Q: What chemical problem does this site on the bacterial Immunity protein 30 domain-containing protein pose?

A: It mixes many acidic side chains with aromatic, aliphatic and a few basic ones, so a binder must cover nonpolar surface while satisfying nearby charges. The structures and binding outcomes here all come from computed models of the complex, not from measurement.

Q: The target sequence is: MNAYQRGIVVTNLDVLEGELLKAEKVLDTEYSFEKAEPSYVRCLEIISHAEHKRPQIVALITSLFSSGKLSDEPVAVLMHKLRWPEVRRWAEAELHAMENPKANGRPLEKIIAAFNDDWENKEFYQLFAAK

The starting minibinder, 69 residues long, is: MSEIDKKIEEVIDEFAKTLDSFGEALDKFEEFFKENRLILNSKTREKYEKLLEERYRQYHGDRGEEREQ

Folding the sequences together gives this model.
Amino acid sequence: MNAYQRGIVVTNLDVLEGELLKAEKVLDTEYSFEKAEPSYVRCLEIISHAEHKRPQIVALITSLFSSGKLSDEPVAVLMHKLRWPEVRRWAEAELHAMENPKANGRPLEKIIAAFNDDWENKEFYQLFAAK
Amino acid sequence: MSEIDKKIEEVIDEFAKTLDSFGEALDKFEEFFKENRLILNSKTREKYEKLLEERYRQYHGDRGEEREQ
């Protein structure tokens, strides 16, 4: 591997994870769309340069969510932009298989809702501002 | 405790105390987040909605306990 390739490939997944967790910490402590959005912008930029690793990115995101390290909002923001159908299908399958969806299904419903063009939270992000 | 958490709890107490129904208190609570550009993940939202309901009952439900005999 040369130095140029070292800056783009393996560390991109590690950097993506770091930015996701950074955004999650902001949500968990400050509850701020505005303060979390720069991390989401960086996540989308990283993903745009690593689209060939899409299955690994999906696995990362879904694993972080399932382990409780990542909440629904970062996943929803990314999917409102990316619209990756395999993530929607994953969220729907998890919700459908859930033993108590009325008590515990709301995070997954929030992720699924982000696939709609009129997702209610889009108005809070410059990422989705109408031009 | 953070300043935003203190503000959220102050708003919860105010809405629980002053509004005529729990549904209205929930609506004002959600409006507060939108107006202040705040977002809660589902877990934190459930935590604060439960606190809102508890305070609402303190101001309205438990005051009028049927056991006034």

What does I39V, in a binder loop, do?

A: It ranks lower than the start. Valine is a carbon shorter than isoleucine, but neither design has a reliable placement on the target, so contacts cannot explain the difference.

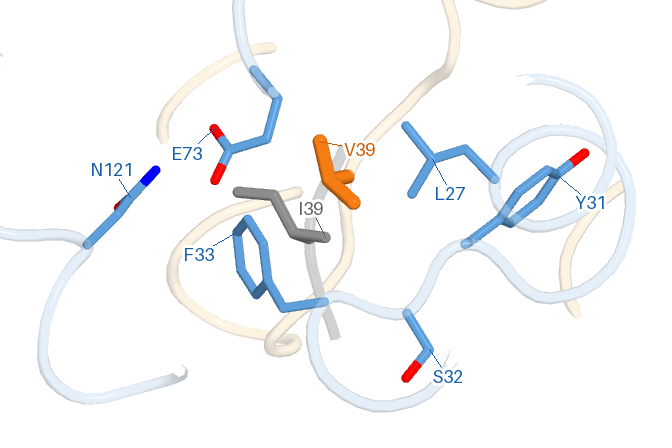
I39V, with the old side chain gray, the new one orange, and target residues including Leu27, Tyr31 and Phe33 blue. Dashes in these pictures mark polar contacts in a single prediction; the text follows the consensus of the predictions, so the two can differ.

Q: And K34R, in the binder's second helix?

A: Predicted binding is much stronger, and this becomes the working design. The binder now takes a defined position, where Arg34 forms salt bridges with target Glu120 and Glu123, hydrogen bonds to Asn121, and rests against Glu120 and Phe124. Arginine's broad guanidinium group can probably engage this acidic patch more fully than lysine's single amine.

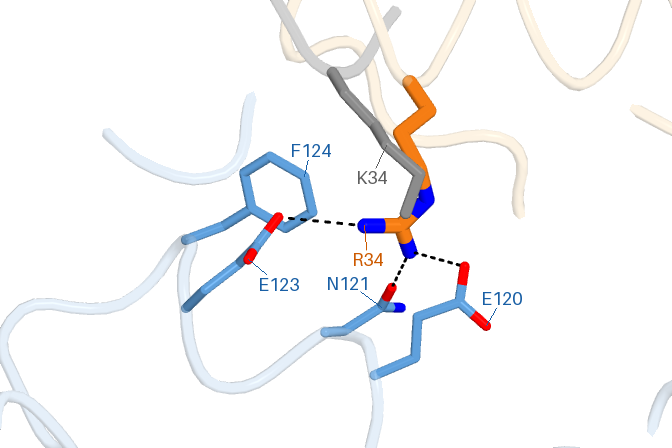
K34R with target Glu120, Asn121, Glu123 and Phe124.

Q: What about S42M, in the third helix?

A: It ranks far lower. Ser42 hydrogen bonds to target Asp72 through both side chain and backbone. Methionine keeps contact with Pro107 and reaches Phe65 and Ser71, but gives up those bonds, and binder Lys43 loses its salt bridge to target Glu24. A small hydroxyl seems to suit this spot better than nonpolar bulk.

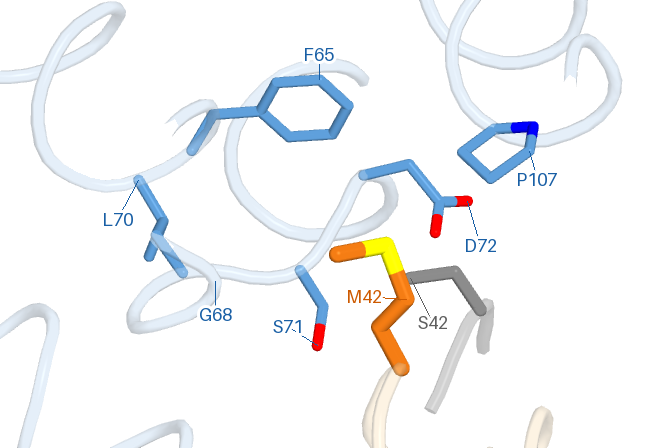
S42M with target residues including Phe65, Ser71, Asp72 and Pro107.

Q: How does I39L fare in the loop?

A: The variant is predicted to bind much worse. Ile39 nestles among target Leu27, Tyr31, Ser32, Phe33 and Glu73, and its backbone hydrogen bonds to that of Tyr31. With leucine, the binder's placement becomes uncertain. These side chains are isomers, so shape is the likely issue: leucine branches farther from the backbone.

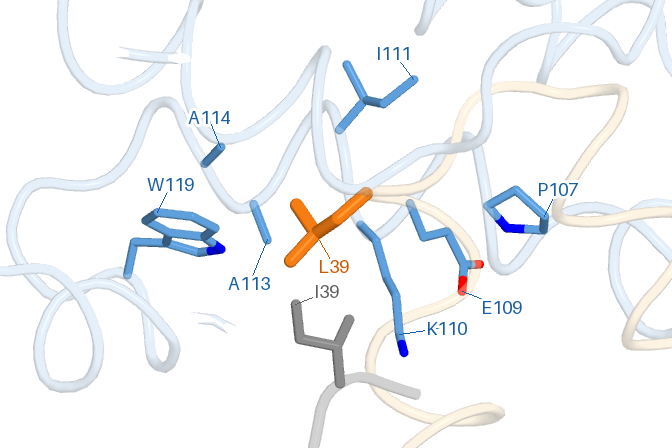
I39L laid onto the earlier design's pose, with target residues including Pro107, Lys110 and Trp119.

Q: And next door, L38Y?

A: Predicted binding is far weaker. Leu38 lies against target Tyr31, whereas the tyrosine variant has no dependable docked arrangement. A rigid ring with a polar tip may fit poorly here.

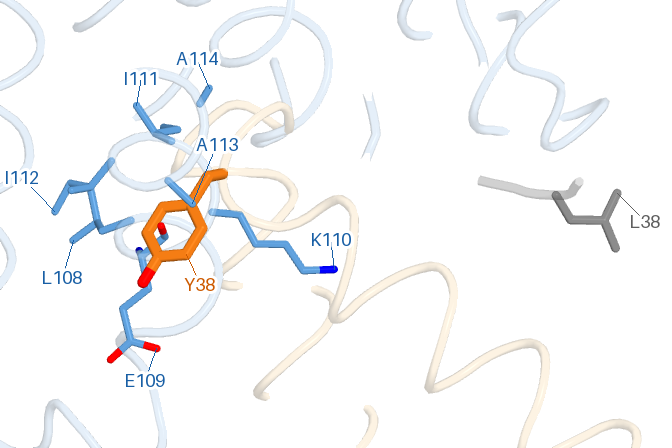
L38Y overlaid on the earlier design's pose, with target residues including Glu109, Lys110 and Ile111.

Q: What does L38W do?

A: It too ranks far lower. Leucine's contact with target Tyr31 again gives way to an unsettled complex. Both aromatics are larger than leucine, which suggests limited room.

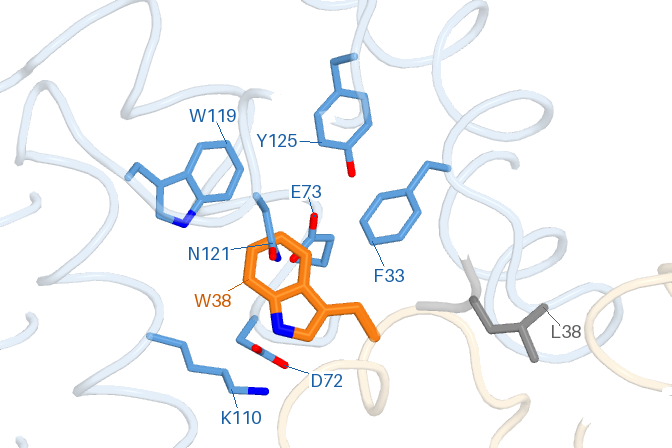
L38W overlaid on the earlier design's pose, with target residues including Phe33, Glu73 and Trp119.

Q: What about N41H, at the end of the loop?

A: This variant is predicted to bind much more weakly. Asn41 touches target Leu27 and hydrogen bonds to Ser71. Histidine can also hydrogen bond, but its ring may not match the amide's geometry, and no trustworthy binding mode emerges.

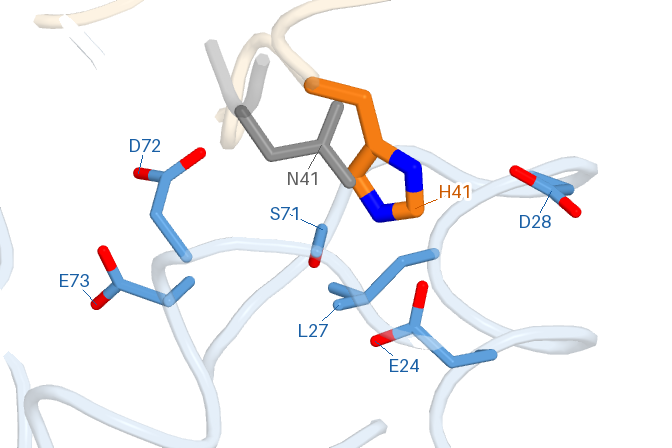
N41H with target residues including Glu24, Leu27 and Ser71.

Q: And R45F, in the third helix?

A: It ranks higher, and Phe45 joins Arg34 in the working design. Binder Arg45 puts a positive charge beside target Arg106. Phenylalanine keeps the contact without the repulsion, and aromatic faces generally pair well with arginine. That apparently outweighs the lost packing of binder Tyr48 against target Tyr31.

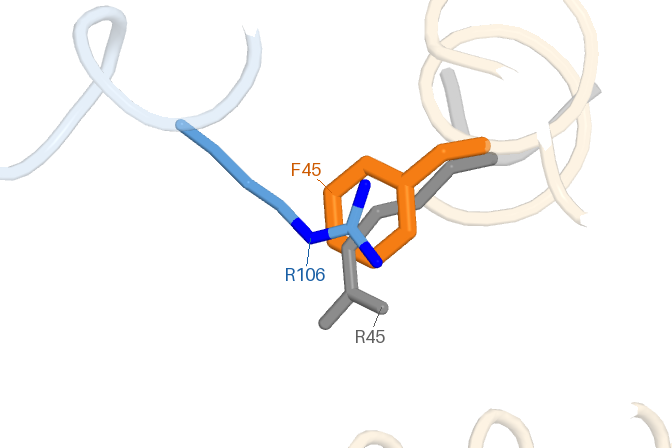
R45F with target Arg106.

Q: How does the loop substitution L40I turn out?

A: Predicted binding is much weaker. Leu40 only grazes target Arg106, yet with isoleucine the binder cannot be placed reliably. The contacts do not explain this, though branching near the backbone might alter the loop's shape.

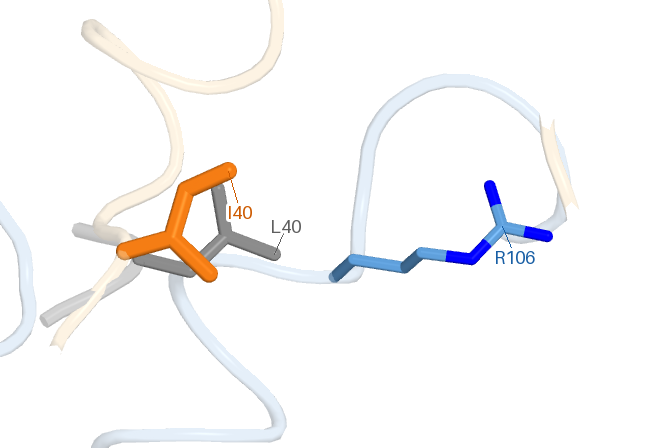
L40I with target Arg106.

Q: What about F33L, in the binder's second helix?

A: It ranks far below the working design. Binder Phe33 leans on target Tyr31, and the leucine variant lacks a well-defined position. The ring may support the neighbouring loop as well as touching the target.

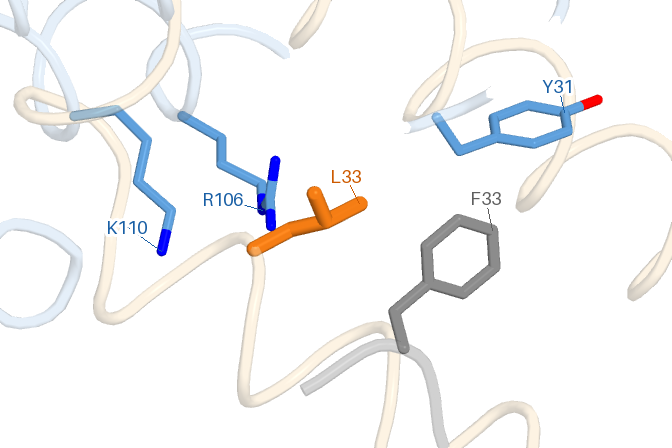
Binder F33L laid onto the earlier design's pose, with target Tyr31, Arg106 and Lys110.

Q: What does I39V do with Arg34 and Phe45 present?

A: Here it is predicted to bind more tightly, and Val39 is carried forward. Valine keeps isoleucine's target neighbours and the backbone bond to Tyr31, while binder Phe33 loses its contact with that tyrosine. Nothing in this clearly explains the gain. Since the same substitution ranks lower in the starting sequence, its effect evidently depends on the rest of the binder.

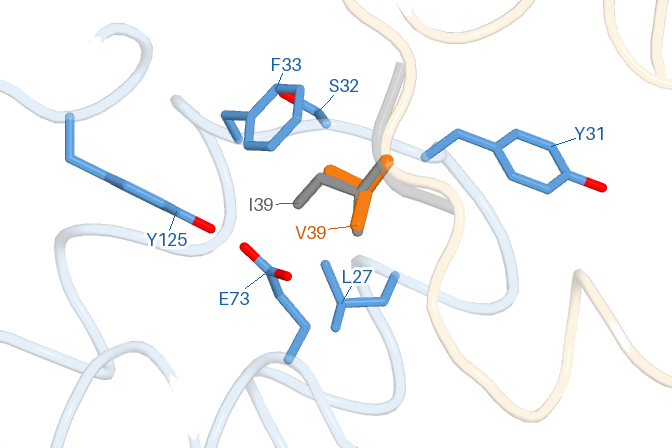
I39V with target residues including Leu27, Tyr31, Phe33 and Glu73.

Q: And F45Q?

A: The variant ranks lower. Glutamine only brushes target Arg106 and Lys110, where phenylalanine sits against Arg106. Binder Ser42 also loses a hydrogen bond to target Asp72, and a new one from the binder's Leu40 backbone to target Lys110 appears not to compensate.

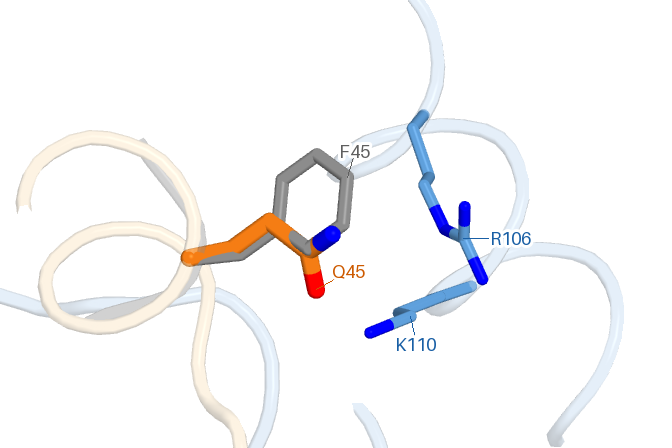
F45Q with target Arg106 and Lys110.

Q: Back in the loop, what about V39Y?

A: It is predicted to bind far worse. Tyrosine keeps the backbone bond to target Tyr31 and adds a hydrogen bond to Asp72, but no longer packs against Tyr31 or Ser32. Binder Asn41 leaves target Leu27 and Ser71 for Asp28. Despite some new contacts, the large ring seems to unseat the loop.

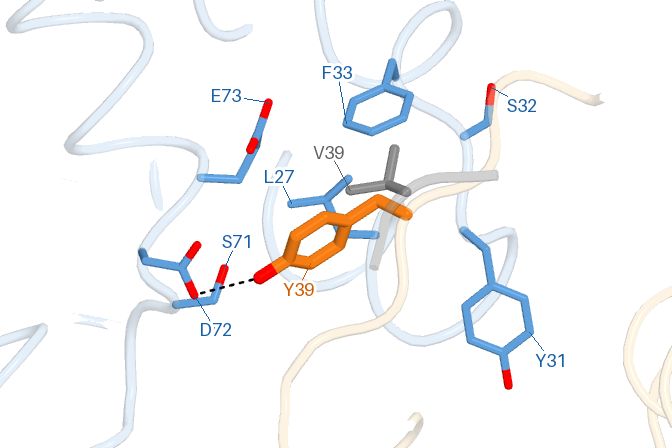
V39Y with target residues including Leu27, Tyr31, Ser71 and Asp72.

Q: How does F45D compare?

A: Predicted binding is weaker, although aspartate forms a salt bridge with target Arg106 and the binder's Leu40 backbone bonds to target Lys110. Pairing charges means stripping water from them, which may make the bridge worth less than the ring's packing.

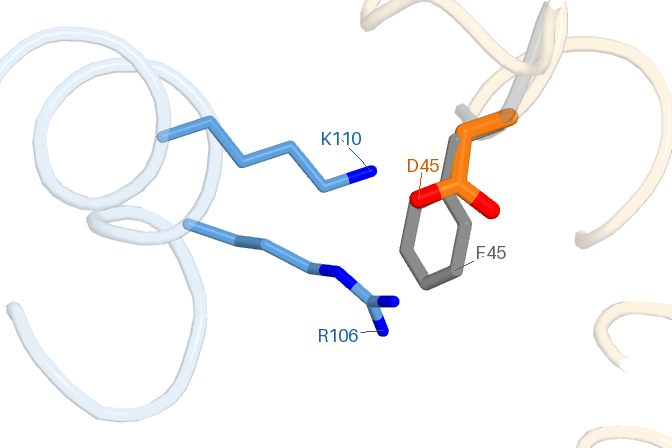
F45D with target Arg106 and Lys110.

Q: What happens with V39R?

A: It ranks much lower. Valine's fit among target Leu27, Tyr31 and Phe33 is replaced by an uncertain placement. Even with target Glu73 nearby, a long, charged side chain probably does not suit this largely nonpolar niche.

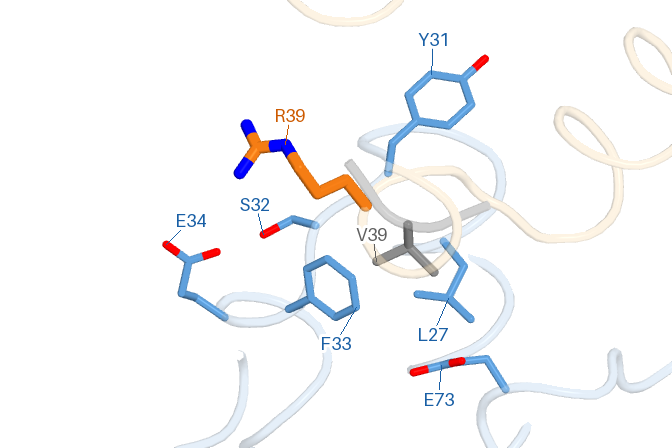
V39R overlaid on the earlier design's pose, with target residues including Leu27, Tyr31, Phe33 and Glu73.

Q: And F45V?

A: This variant is predicted to bind worse. Valine scarcely reaches target Arg106, and binder Ser42 loses a hydrogen bond to target Asp72, though binder Phe33 regains contact with target Tyr31. Being nonpolar seems insufficient without the ring's reach and flat face.

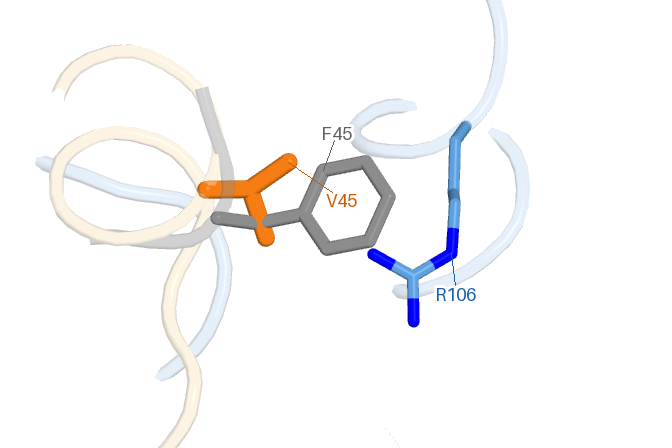
F45V with target Arg106.

Q: Which design ranks highest overall?

A: The one carrying K34R+I39V+R45F, which is predicted to bind far better than the start and has a confidently modelled interface. Its sequence is: MSEIDKKIEEVIDEFAKTLDSFGEALDKFEEFFRENRLVLNSKTFEKYEKLLEERYRQYHGDRGEEREQ

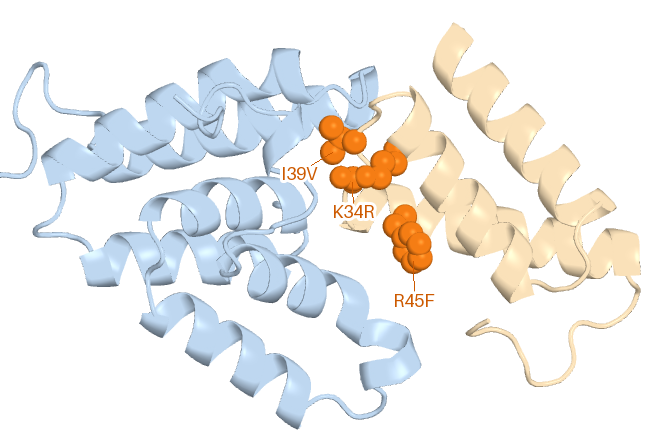
The final complex, with the target pale blue, the binder pale orange and the side chains of K34R+I39V+R45F as orange spheres.

Q: So what does this target want from a binder?

A: The predictions favor arginine at binder position 34 for target Glu120 and Glu123, and an aromatic ring at 45 against target Arg106. With those present, they favor compact, beta-branched valine at 39, its backbone paired with target Tyr31. Binder Leu38 helps cover that tyrosine, along with Ile4, Ile8 and Thr44. The binder's small polar Asn41 and Ser42 bond to target Ser71 and Asp72, and its Lys43 pairs with target Glu24 and Asp28.

The models disfavor bulkier replacements at binder positions 38, 39, 41 and 42, and charged or shorter side chains at 45. They also disfavor I39L, L40I and F33L, so even conservative substitutions in and near the loop call for caution.